The binder covers a mostly helical surface of a HEPN domain-containing protein from Nostocales, where a helix near the start of the chain, a middle helix and the C-terminal helix present hydrophobic side chains among polar and charged ones. The binder is an antibody Fv. All structures and binding effects described here are computed, and none has been measured.

Target sequence: MEDYQAAFMERHTDTETLNPIRKIGAMHFGGVTIECLLKAIICNTLPGVTSQNLRTHSYAELLKQHNKLKSKIDNFSEVRKWLDQVENPMGQHFIDMRYSGIEPDELNYKRWLHAYQSIKSWLLRQATQL

Starting Fv: VH: EVQLVESGGGLVQPGGSLRLSCAASGFTFKKDIMSWVRQAPGKGLEWVSVIFTEVDSLYADSVKGRFTISRHNSKNTLYLQMNSLRAEDTAVYYCARQIRNYMVWGQGTTVTVSS VL: DIVMTQSPSFLSASVGDRVTITCRASQGIKNSRAWYQQKPGKAPKLLIYATHKLASGVPSRFSGSGSGTEFTLTISSLQPEDFATYYCQQVFFFPGPTFGQGTKLEIK

Modelled complex:
């Protein structure tokens, strides 16, 4: 059984270790961090969902499993923007950043970092309300 | 062997402040979710706060805005800053390591809020 | 929010008795379930984790079971050292750890 809570903590630590020096790696692992957080929320709050349902890197596919969380995100355009930015840094999916050698510029990285920190904090708060 | 040792409890007047510390050893502190749990005299266990990362934490409504949980991963230490203390905050405060399936507890430190 | 409700809140029993303590969660969950024993002036001690697994050093007279919203702690033959307060817990960080209100087990 996957331990998405532990995975979230490990990937958060990886992201913080890489930020701000290793920006490509930070964007990749930041995306994985939010993926693990979504999976942890879904598994904790929906008793019928297993890791088999969650074998994806797509945030949209994960959110299809949790109508209440999806609705909360869809009702707030800023939250949706944060989530989209974290899923697709620099115009490509975060998982594909592992194949990239193209560094983000400082402005794009700062926008990504703000989105990452904001969506992480928002999701942790929502977990107490689901 | 895992050990959690709380300190910083004591007698304090209402409106006062205390800072609790929890020294951790015997495990990789930075990877674990850490919590504070309290128990008022003759009462059950009440979750106070949880910290996931050095910047991400959650609080029970009864302490939100007054208490701050923090951790210093290089010192293997968990903290609870308690401000604007009230009589109902009187309790034994336990530091706890949250493992996916259960919690490992320290021995507690007593906070008494009394005139 | 998940609310954990224990029953009974108080239990009086004799050495040698079989007792069962029940915990109900307000929502069905597949998450880890734990039981703790607490004696006066001491920290809670882990008895059962992952619904049914005995913690190290816990006697085999303790057992746990359950599914869905309900899980139980059973002591098959009470010993003098088993008189304590027992707490159930669901262990996840979302929405943080939740505890049952406790069951005080006293000698008759």
């Amino acid at each position: 059984m996957e331990d998405y809570q532990a995975a979230f903590m490990e990937r958060h630590t990886d992201t913080e270790t890489l930020n701000p020096i290793r920006k490509i790696g930070a964007m990749h692992f930041g995306g994985v961090t939010i993926e693990c957080l979504l999976k942890a929320i879904i598994c904790n709050t929906l008793p019928g969902v297993t890791s088999q349902n969650l074998r994806t890197h797509s945030y949209a596919e994960l959110l299809k499993q949790h109508n209440k969380l999806k609705s909360k995100i869809d009702n707030f355009s800023e939250v949706r923007k944060w989530l989209d930015q974290v899923e697709n840094p620099m115009g490509q999916h975060f998982i594909d950043m592992r194949y990239s050698g193209i560094e983000p510029d400082e402005l794009n990285y700062k926008r990504w970092l703000h989105a990452y920190q904001s969506i992480k904090s928002w999701l942790l708060r929502q977990a107490t309300q689901l | 062997e895992v050990q959690l040792v709380e300190s910083g409890g004591g007698l304090v007047q209402p409106g006062g402040s205390l800072r609790l510390s929890c020294a951790a050893s015997g495990f990789t502190f930075k990877k674990d979710i850490m919590s504070w749990v309290r128990q008022a005299p003759g009462k059950g266990l009440e979750w106070v706060s949880v910290i996931f990362t050095e910047v991400d934490s959650l609080y029970a409504d009864s302490v939100k805005g007054r208490f701050t949980i923090s951790r210093h991963n290089s010192k293997n230490t968990l903290y609870l800053q308690m401000n604007s203390l009230r009589a109902e905050d009187t309790a034994v405060y336990y530091c706890a390591r949250q493992i996916r399936n259960y919690m490992v507890w320290g021995q507690g430190t007593t906070v008494t809020v009394s005139s | 929010d998940i609310v954990m409700t224990q029953s009974p809140s108080f239990l009086s029993a004799s050495v040698g008795d079989r007792v069962t303590i029940t915990c109900r969660a307000s929502q069905g969950i597949k998450n880890s379930r734990a039981w703790y024993q607490q004696k006066p002036g001491k920290a809670p001690k882990l008895l059962i984790y992952a619904t049914h697994k005995l913690a190290s050093g816990v006697p085999s007279r303790f057992s746990g079971s359950g599914s869905g919203t309900e899980f139980t702690l059973t002591i098959s033959s009470l010993q003098p050292e088993d008189f304590a307060t027992y707490y159930c817990q669901q262990v996840f960080f979302f929405p943080g750890p939740t505890f049952g209100q406790g069951t005080k087990l006293e000698i008759k």

Numbering runs sequentially along each chain, without an antibody numbering scheme. Binder residues are marked VH or VL, and unmarked residues belong to the target.

In the starting model, VH I33 rests on M9, VH F52 on F8 and L124, and VH T53 on H12. VH D56 forms a salt bridge with K120 and joins VH L58 against L124. VL F92 and VL F93 lie against Q5, while VL F94 reaches L37, L124 and A127. Each variant is compared with the working design, the best so far, beginning with this one.

With VH K31Y + VH R100S + VL I29V + VL F94S, predicted affinity falls sharply. No reliable pose emerges to show why. Of the replaced residues, only VL F94, in CDR-L3, has steady contacts beforehand, including a backbone hydrogen bond to N44. Serine cannot cover the hydrophobic patch under that ring, which makes it the likeliest cause, though the swaps cannot be separated.

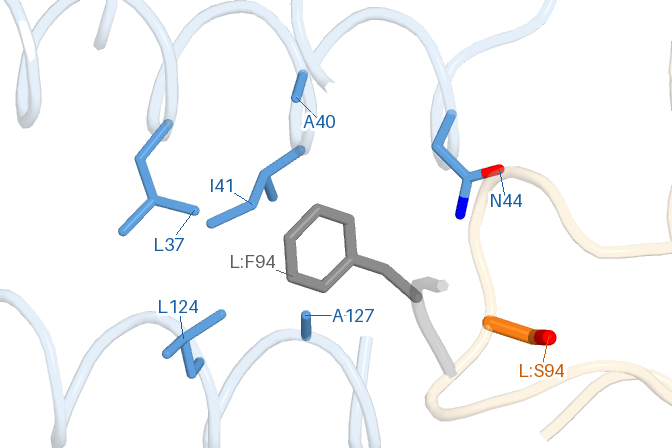
VL F94S laid onto the earlier pose near L37, N44, L124 and A127, with the old side chain gray, the new one orange and target residues blue. Each close-up shows one of several predicted models, with close polar atoms joined by dashes; the text follows the consensus of the predictions, so the two can differ.

VL N31S is predicted to be harmless, with no gain either. The CDR-L1 asparagine only grazes N44, and serine makes no lasting contact, so little seems to depend on this side chain here.

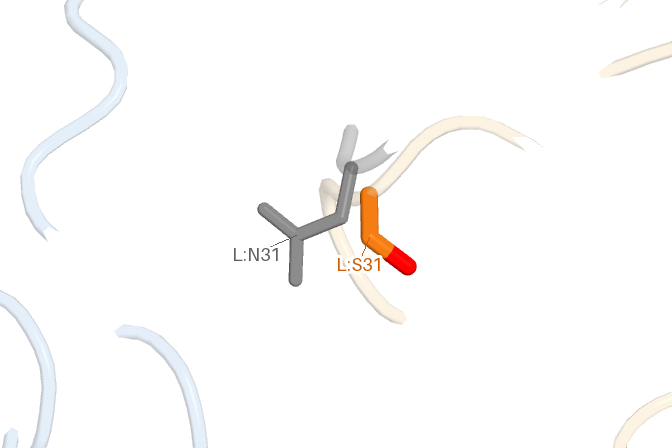
VL N31S, with the old binder laid onto the new pose and no target residue near enough to draw.

VH D32Y + VL G28E leaves predicted binding about the same. Neither position, in CDR-H1 and CDR-L1 respectively, engages the target before or after, so the new ring and the shifted charges have no evident partner.

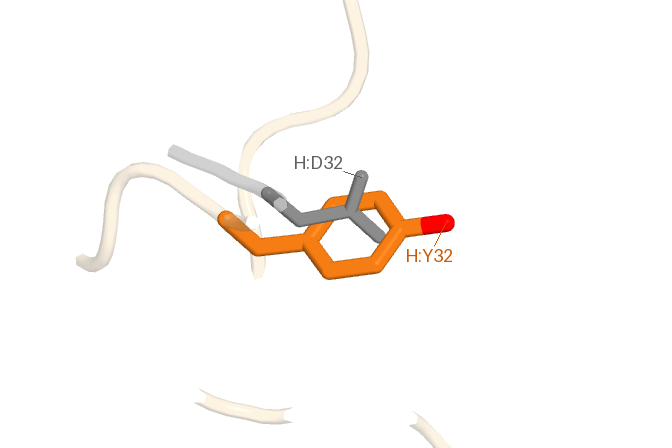
VH D32Y, with no target residue near enough to draw.

For VH I33V + VL P95D, predicted affinity holds level. Valine keeps the CDR-H1 contact with M9, suggesting that a smaller branched side chain is enough there. The aspartate settles against T128, which the proline only brushes, while VL F93 loses its backbone hydrogen bond to Q5.

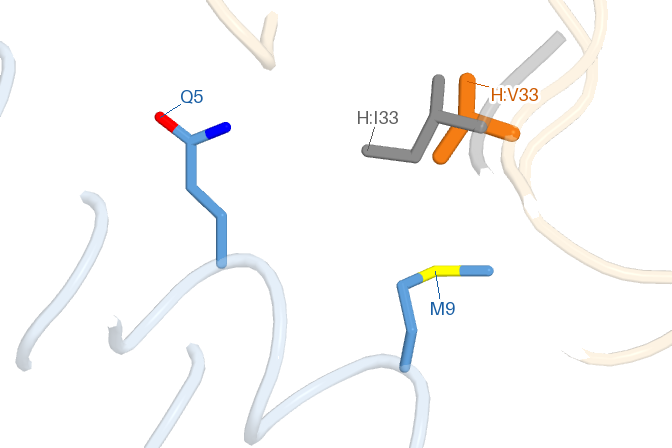
VH I33V beside Q5 and M9.

VL F94L + VL P95Q is computed to be unfavorable. Leucine touches I41 and A127 but gives up the ring's contacts with L37 and L124 and the backbone bond to N44. Glutamine bonds to the backbone of A127 and lies against T128. These gains may not repay the lost aromatic coverage, although either swap could be responsible.

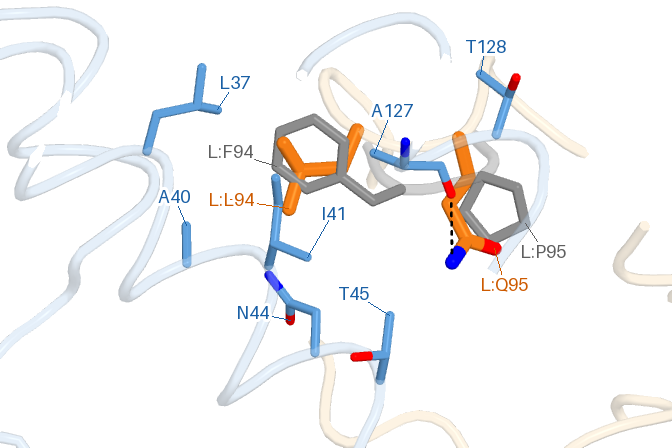
VL F94L + VL P95Q among L37, I41, N44, A127 and T128.

Predicted binding is much weaker with VH F52R + VL F93Q, and the model finds no dependable pose. The CDR-H2 ring at VH 52 normally lies on F8 and L124, a plausibly poor place for arginine's charge. Losing the VL F93 ring beside Q5 may add to the cost.

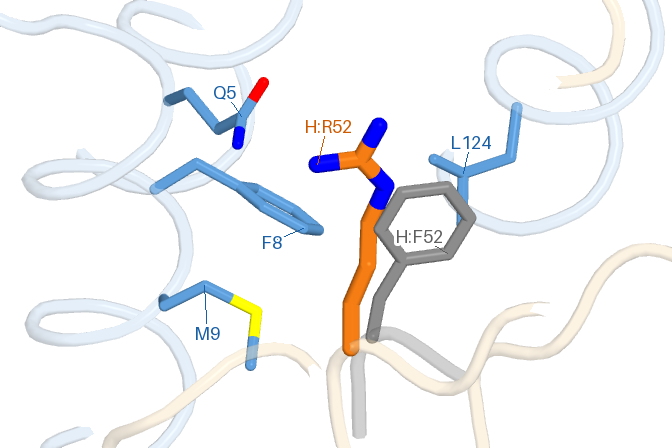
VH F52R laid onto the earlier pose near Q5, F8, M9 and L124.

With VH K31A + VH L58F, predicted affinity rises, and both swaps enter the working design. The lysine has no steady contact, whereas alanine sits against E16 and T17 and its backbone hydrogen-bonds to T13. A small side chain may let CDR-H1 approach the helix more closely. In CDR-H2, phenylalanine keeps leucine's contact with L124 and extends to R125. Either swap, or both, could explain the gain.

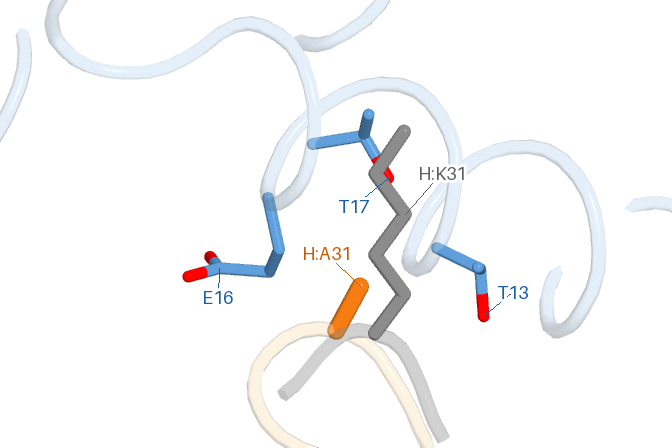
VH K31A near T13, E16 and T17, with the old binder laid onto the new pose.

VH F58S + VH R100F + VL G28N + VL F94I is predicted to be very harmful. With no trustworthy pose, the explanation rests on what is removed: the rings on either side of L124, and a CDR-H3 arginine that in the working design lies on A6 and forms a salt bridge with E10. VL G28 has no contact to lose.

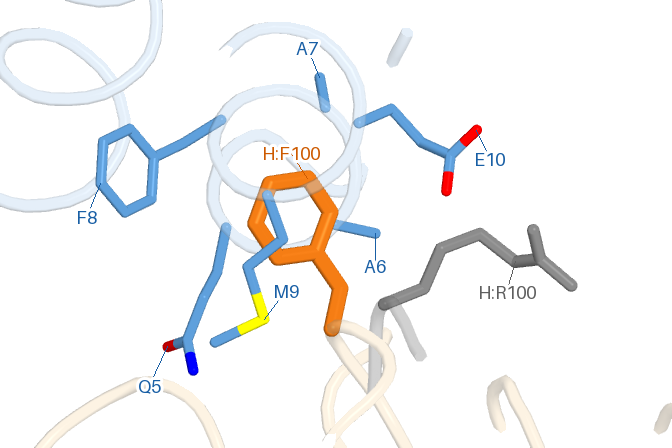
VH R100F laid onto the earlier pose near A6, M9 and E10.

VH A31S + VH T53R makes predicted binding far weaker. Arginine forms a salt bridge with E16, which threonine hardly reaches, but serine keeps none of alanine's contacts with T13, E16 and T17. VH F52 also comes off F8 and H12, and VH I33 off H12. The new charge pair appears to come at the expense of close packing across both loops.

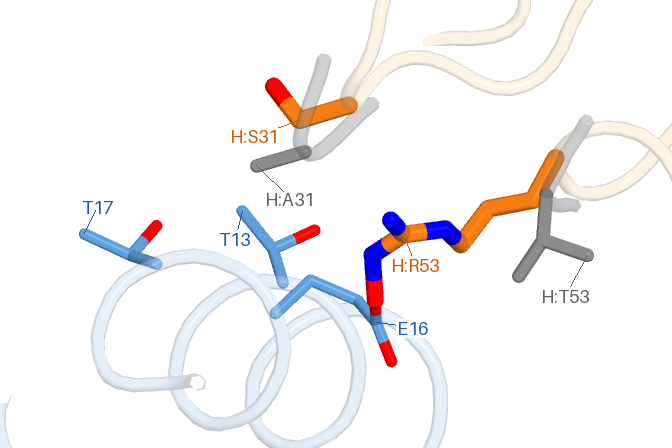
VH A31S + VH T53R beside T13, E16 and T17.

Predicted affinity falls with VH F58P + VL N31S + VL S32D + VL F93I. Proline leaves L124 and R125 and only skims T128. VL N31, which now hydrogen-bonds to Q5 and N44, loses those bonds as serine. At VL 32, a hydrogen bond to D3 gives way to a probably repulsive pairing of aspartates. Isoleucine gains contact with L124 and a backbone bond to Q5, apparently too little to compensate.

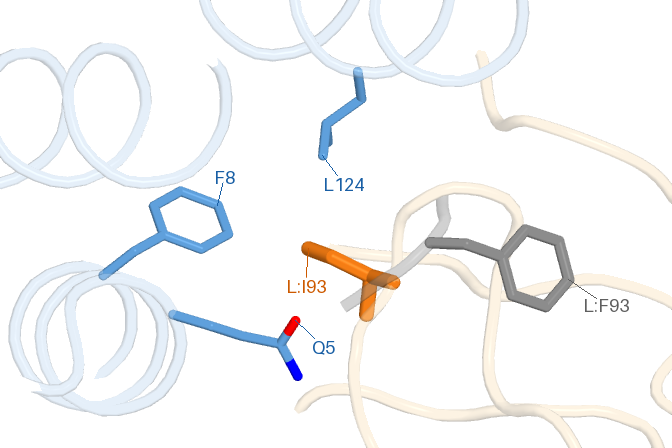
VL F93I near Q5, F8 and L124.

VL V91M + VL F94Y is computed to be neutral. In CDR-L3, methionine keeps valine's contact with Q5, bonds to it through the backbone and reaches M9, although VH Q98 leaves M9. Tyrosine stays on L124 and trades A127 for T128. Set beside the serine, leucine and isoleucine variants, this suggests that VL 94 suits an aromatic ring.

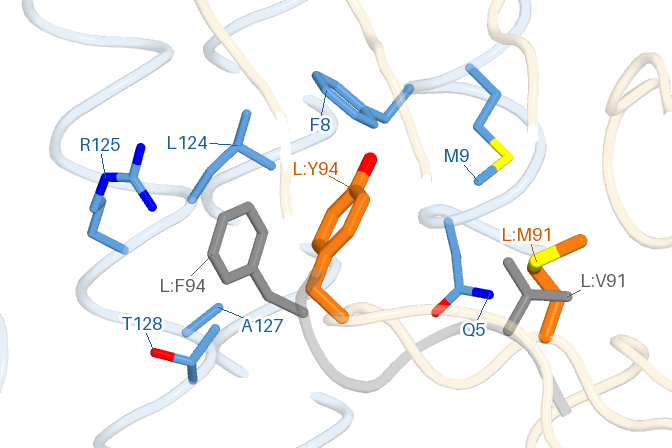
VL V91M + VL F94Y near Q5, M9, L124, A127 and T128.

Predicted binding is stronger with VH R100P + VL K30W, and the pair is carried forward. Proline gives up the salt bridge to E10 but packs against A6, M9 and E10, and it may stiffen CDR-H3. In CDR-L1, tryptophan keeps lysine's contact with C43 and spreads its broad ring onto D3 and Q5. VH F58 also reaches T128. The added packing plausibly outweighs the lost charge pair, though neither swap is tested alone.

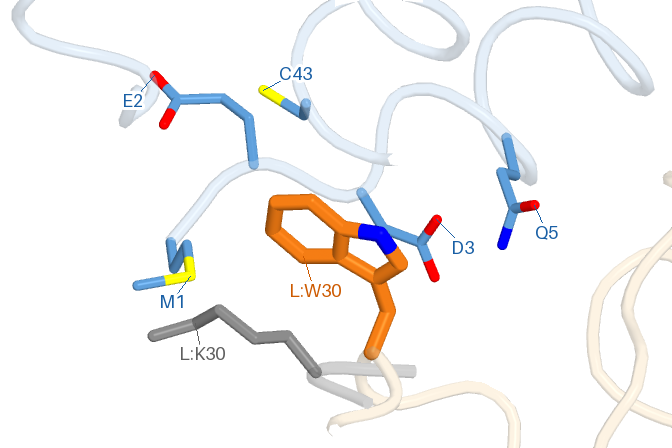
VL K30W near E2, D3, Q5 and C43, with the old binder laid onto the new pose.

VH P100L + VL F92V is computed to be strongly unfavorable, and no convincing pose results. Leucine may not reproduce proline's compact fit on A6, M9 and E10, while valine removes a ring that lies on Q5 and N44. The two effects cannot be told apart.

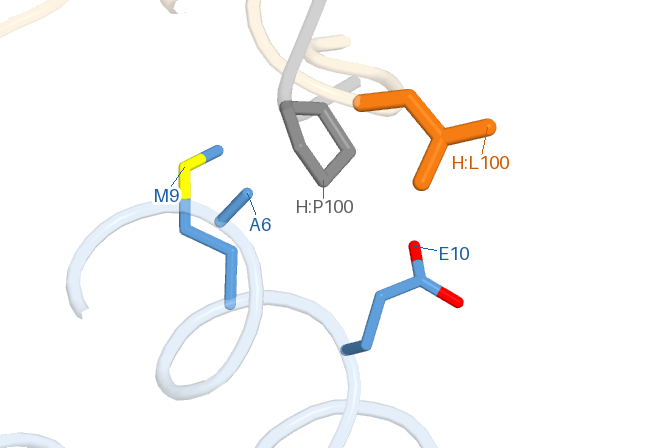
VH P100L beside A6, M9 and E10.

VH D32Y alone is predicted to be helpful and joins the working design. Tyrosine rests on T13, which aspartate scarcely meets, and VH D56 regains its salt bridge to K120. The same swap made no contact when paired with VL G28E, so its value probably depends on context, perhaps on the closer approach of CDR-H1 seen since VH A31 arrived.

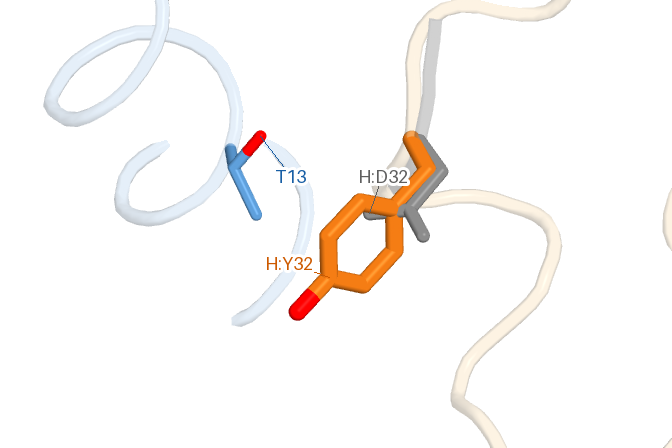
VH D32Y beside T13.

For VH F52Y + VH T53D + VH N101Y + VL V91L, predicted affinity rises, and the whole set is kept. VH Y52 stays on F8 but leaves H12 and L124. Where threonine makes only glancing contact, VH D53 hydrogen-bonds to H12 and forms a salt bridge with K120, despite the like charge of nearby E16. In CDR-H3, VH Y101 bonds to D3 and lies on A6, whereas the asparagine has no steady partner. VL L91 reaches Q5 and M9, which valine no longer does. No single swap can be credited.

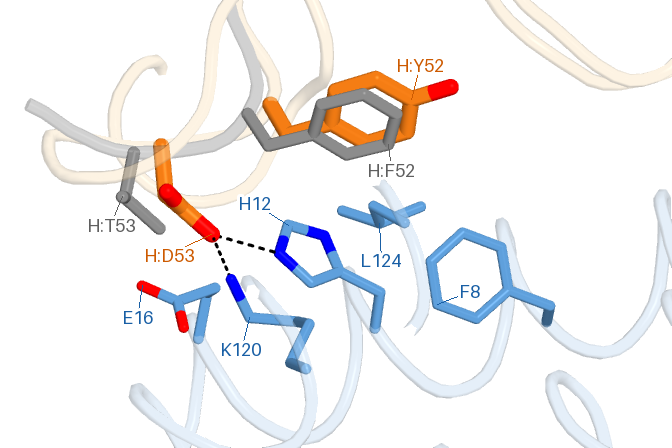
VH F52Y + VH T53D among F8, H12, E16, K120 and L124.

VH Y32S + VH I33W + VH P100M + VL L91N lowers predicted affinity steeply. Serine loses T13, methionine keeps only A6 of proline's partners, and asparagine lets go of Q5 and M9. Tryptophan holds M9 and reaches F8, but VH Y52 loses F8, perhaps crowded out. Together the swaps seem to undo much of the packing along the first helix.

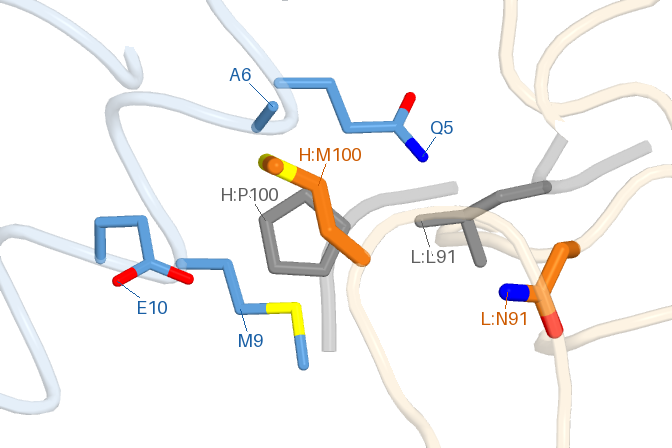
VH P100M + VL L91N near Q5, A6, M9 and E10.

The best design overall carries VH K31A + VH D32Y + VH F52Y + VH T53D + VH L58F + VH R100P + VH N101Y + VL K30W + VL V91L. Its predicted binding is far stronger than that of the starting Fv, and its interface is modelled with confidence.

Final Fv: VH: EVQLVESGGGLVQPGGSLRLSCAASGFTFKAYIMSWVRQAPGKGLEWVSVIYDEVDSFYADSVKGRFTISRHNSKNTLYLQMNSLRAEDTAVYYCARQIPYYMVWGQGTTVTVSS VL: DIVMTQSPSFLSASVGDRVTITCRASQGIWNSRAWYQQKPGKAPKLLIYATHKLASGVPSRFSGSGSGTEFTLTISSLQPEDFATYYCQQLFFFPGPTFGQGTKLEIK

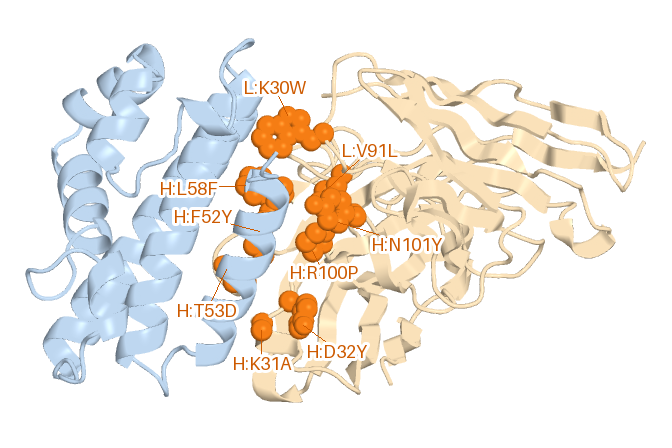
The final complex, with the target pale blue, the binder pale orange and the side chains that differ from the start as orange spheres.

Against this target, the predictions favor close packing along the first helix and aromatic cover on the C-terminal one. On the first helix, that means alanine at VH 31 against T13, E16 and T17, tyrosine at VH 32 on T13, and a ring at VH 52 on F8. Around M9, it means modest hydrophobic side chains at VH 33 and VL 91, with proline at VH 100. Further along the surface, the predictions favor rings at VH 58 and VL 94 around L124, and retaining VL F93 between Q5 and the middle helix.

At the edges, the favored design has aspartates at VH 53 and VH 56 facing K120, and large aromatics at VL 30 and VH 101 beside D3. The predictions argue against small or polar replacements for the central rings, arginine at VH 52 or VH 53, an acid at VL 32 next to D3, and salt bridges gained at the cost of packing. Most of these preferences come from combined swaps, and only VH D32Y shows a predicted gain on its own.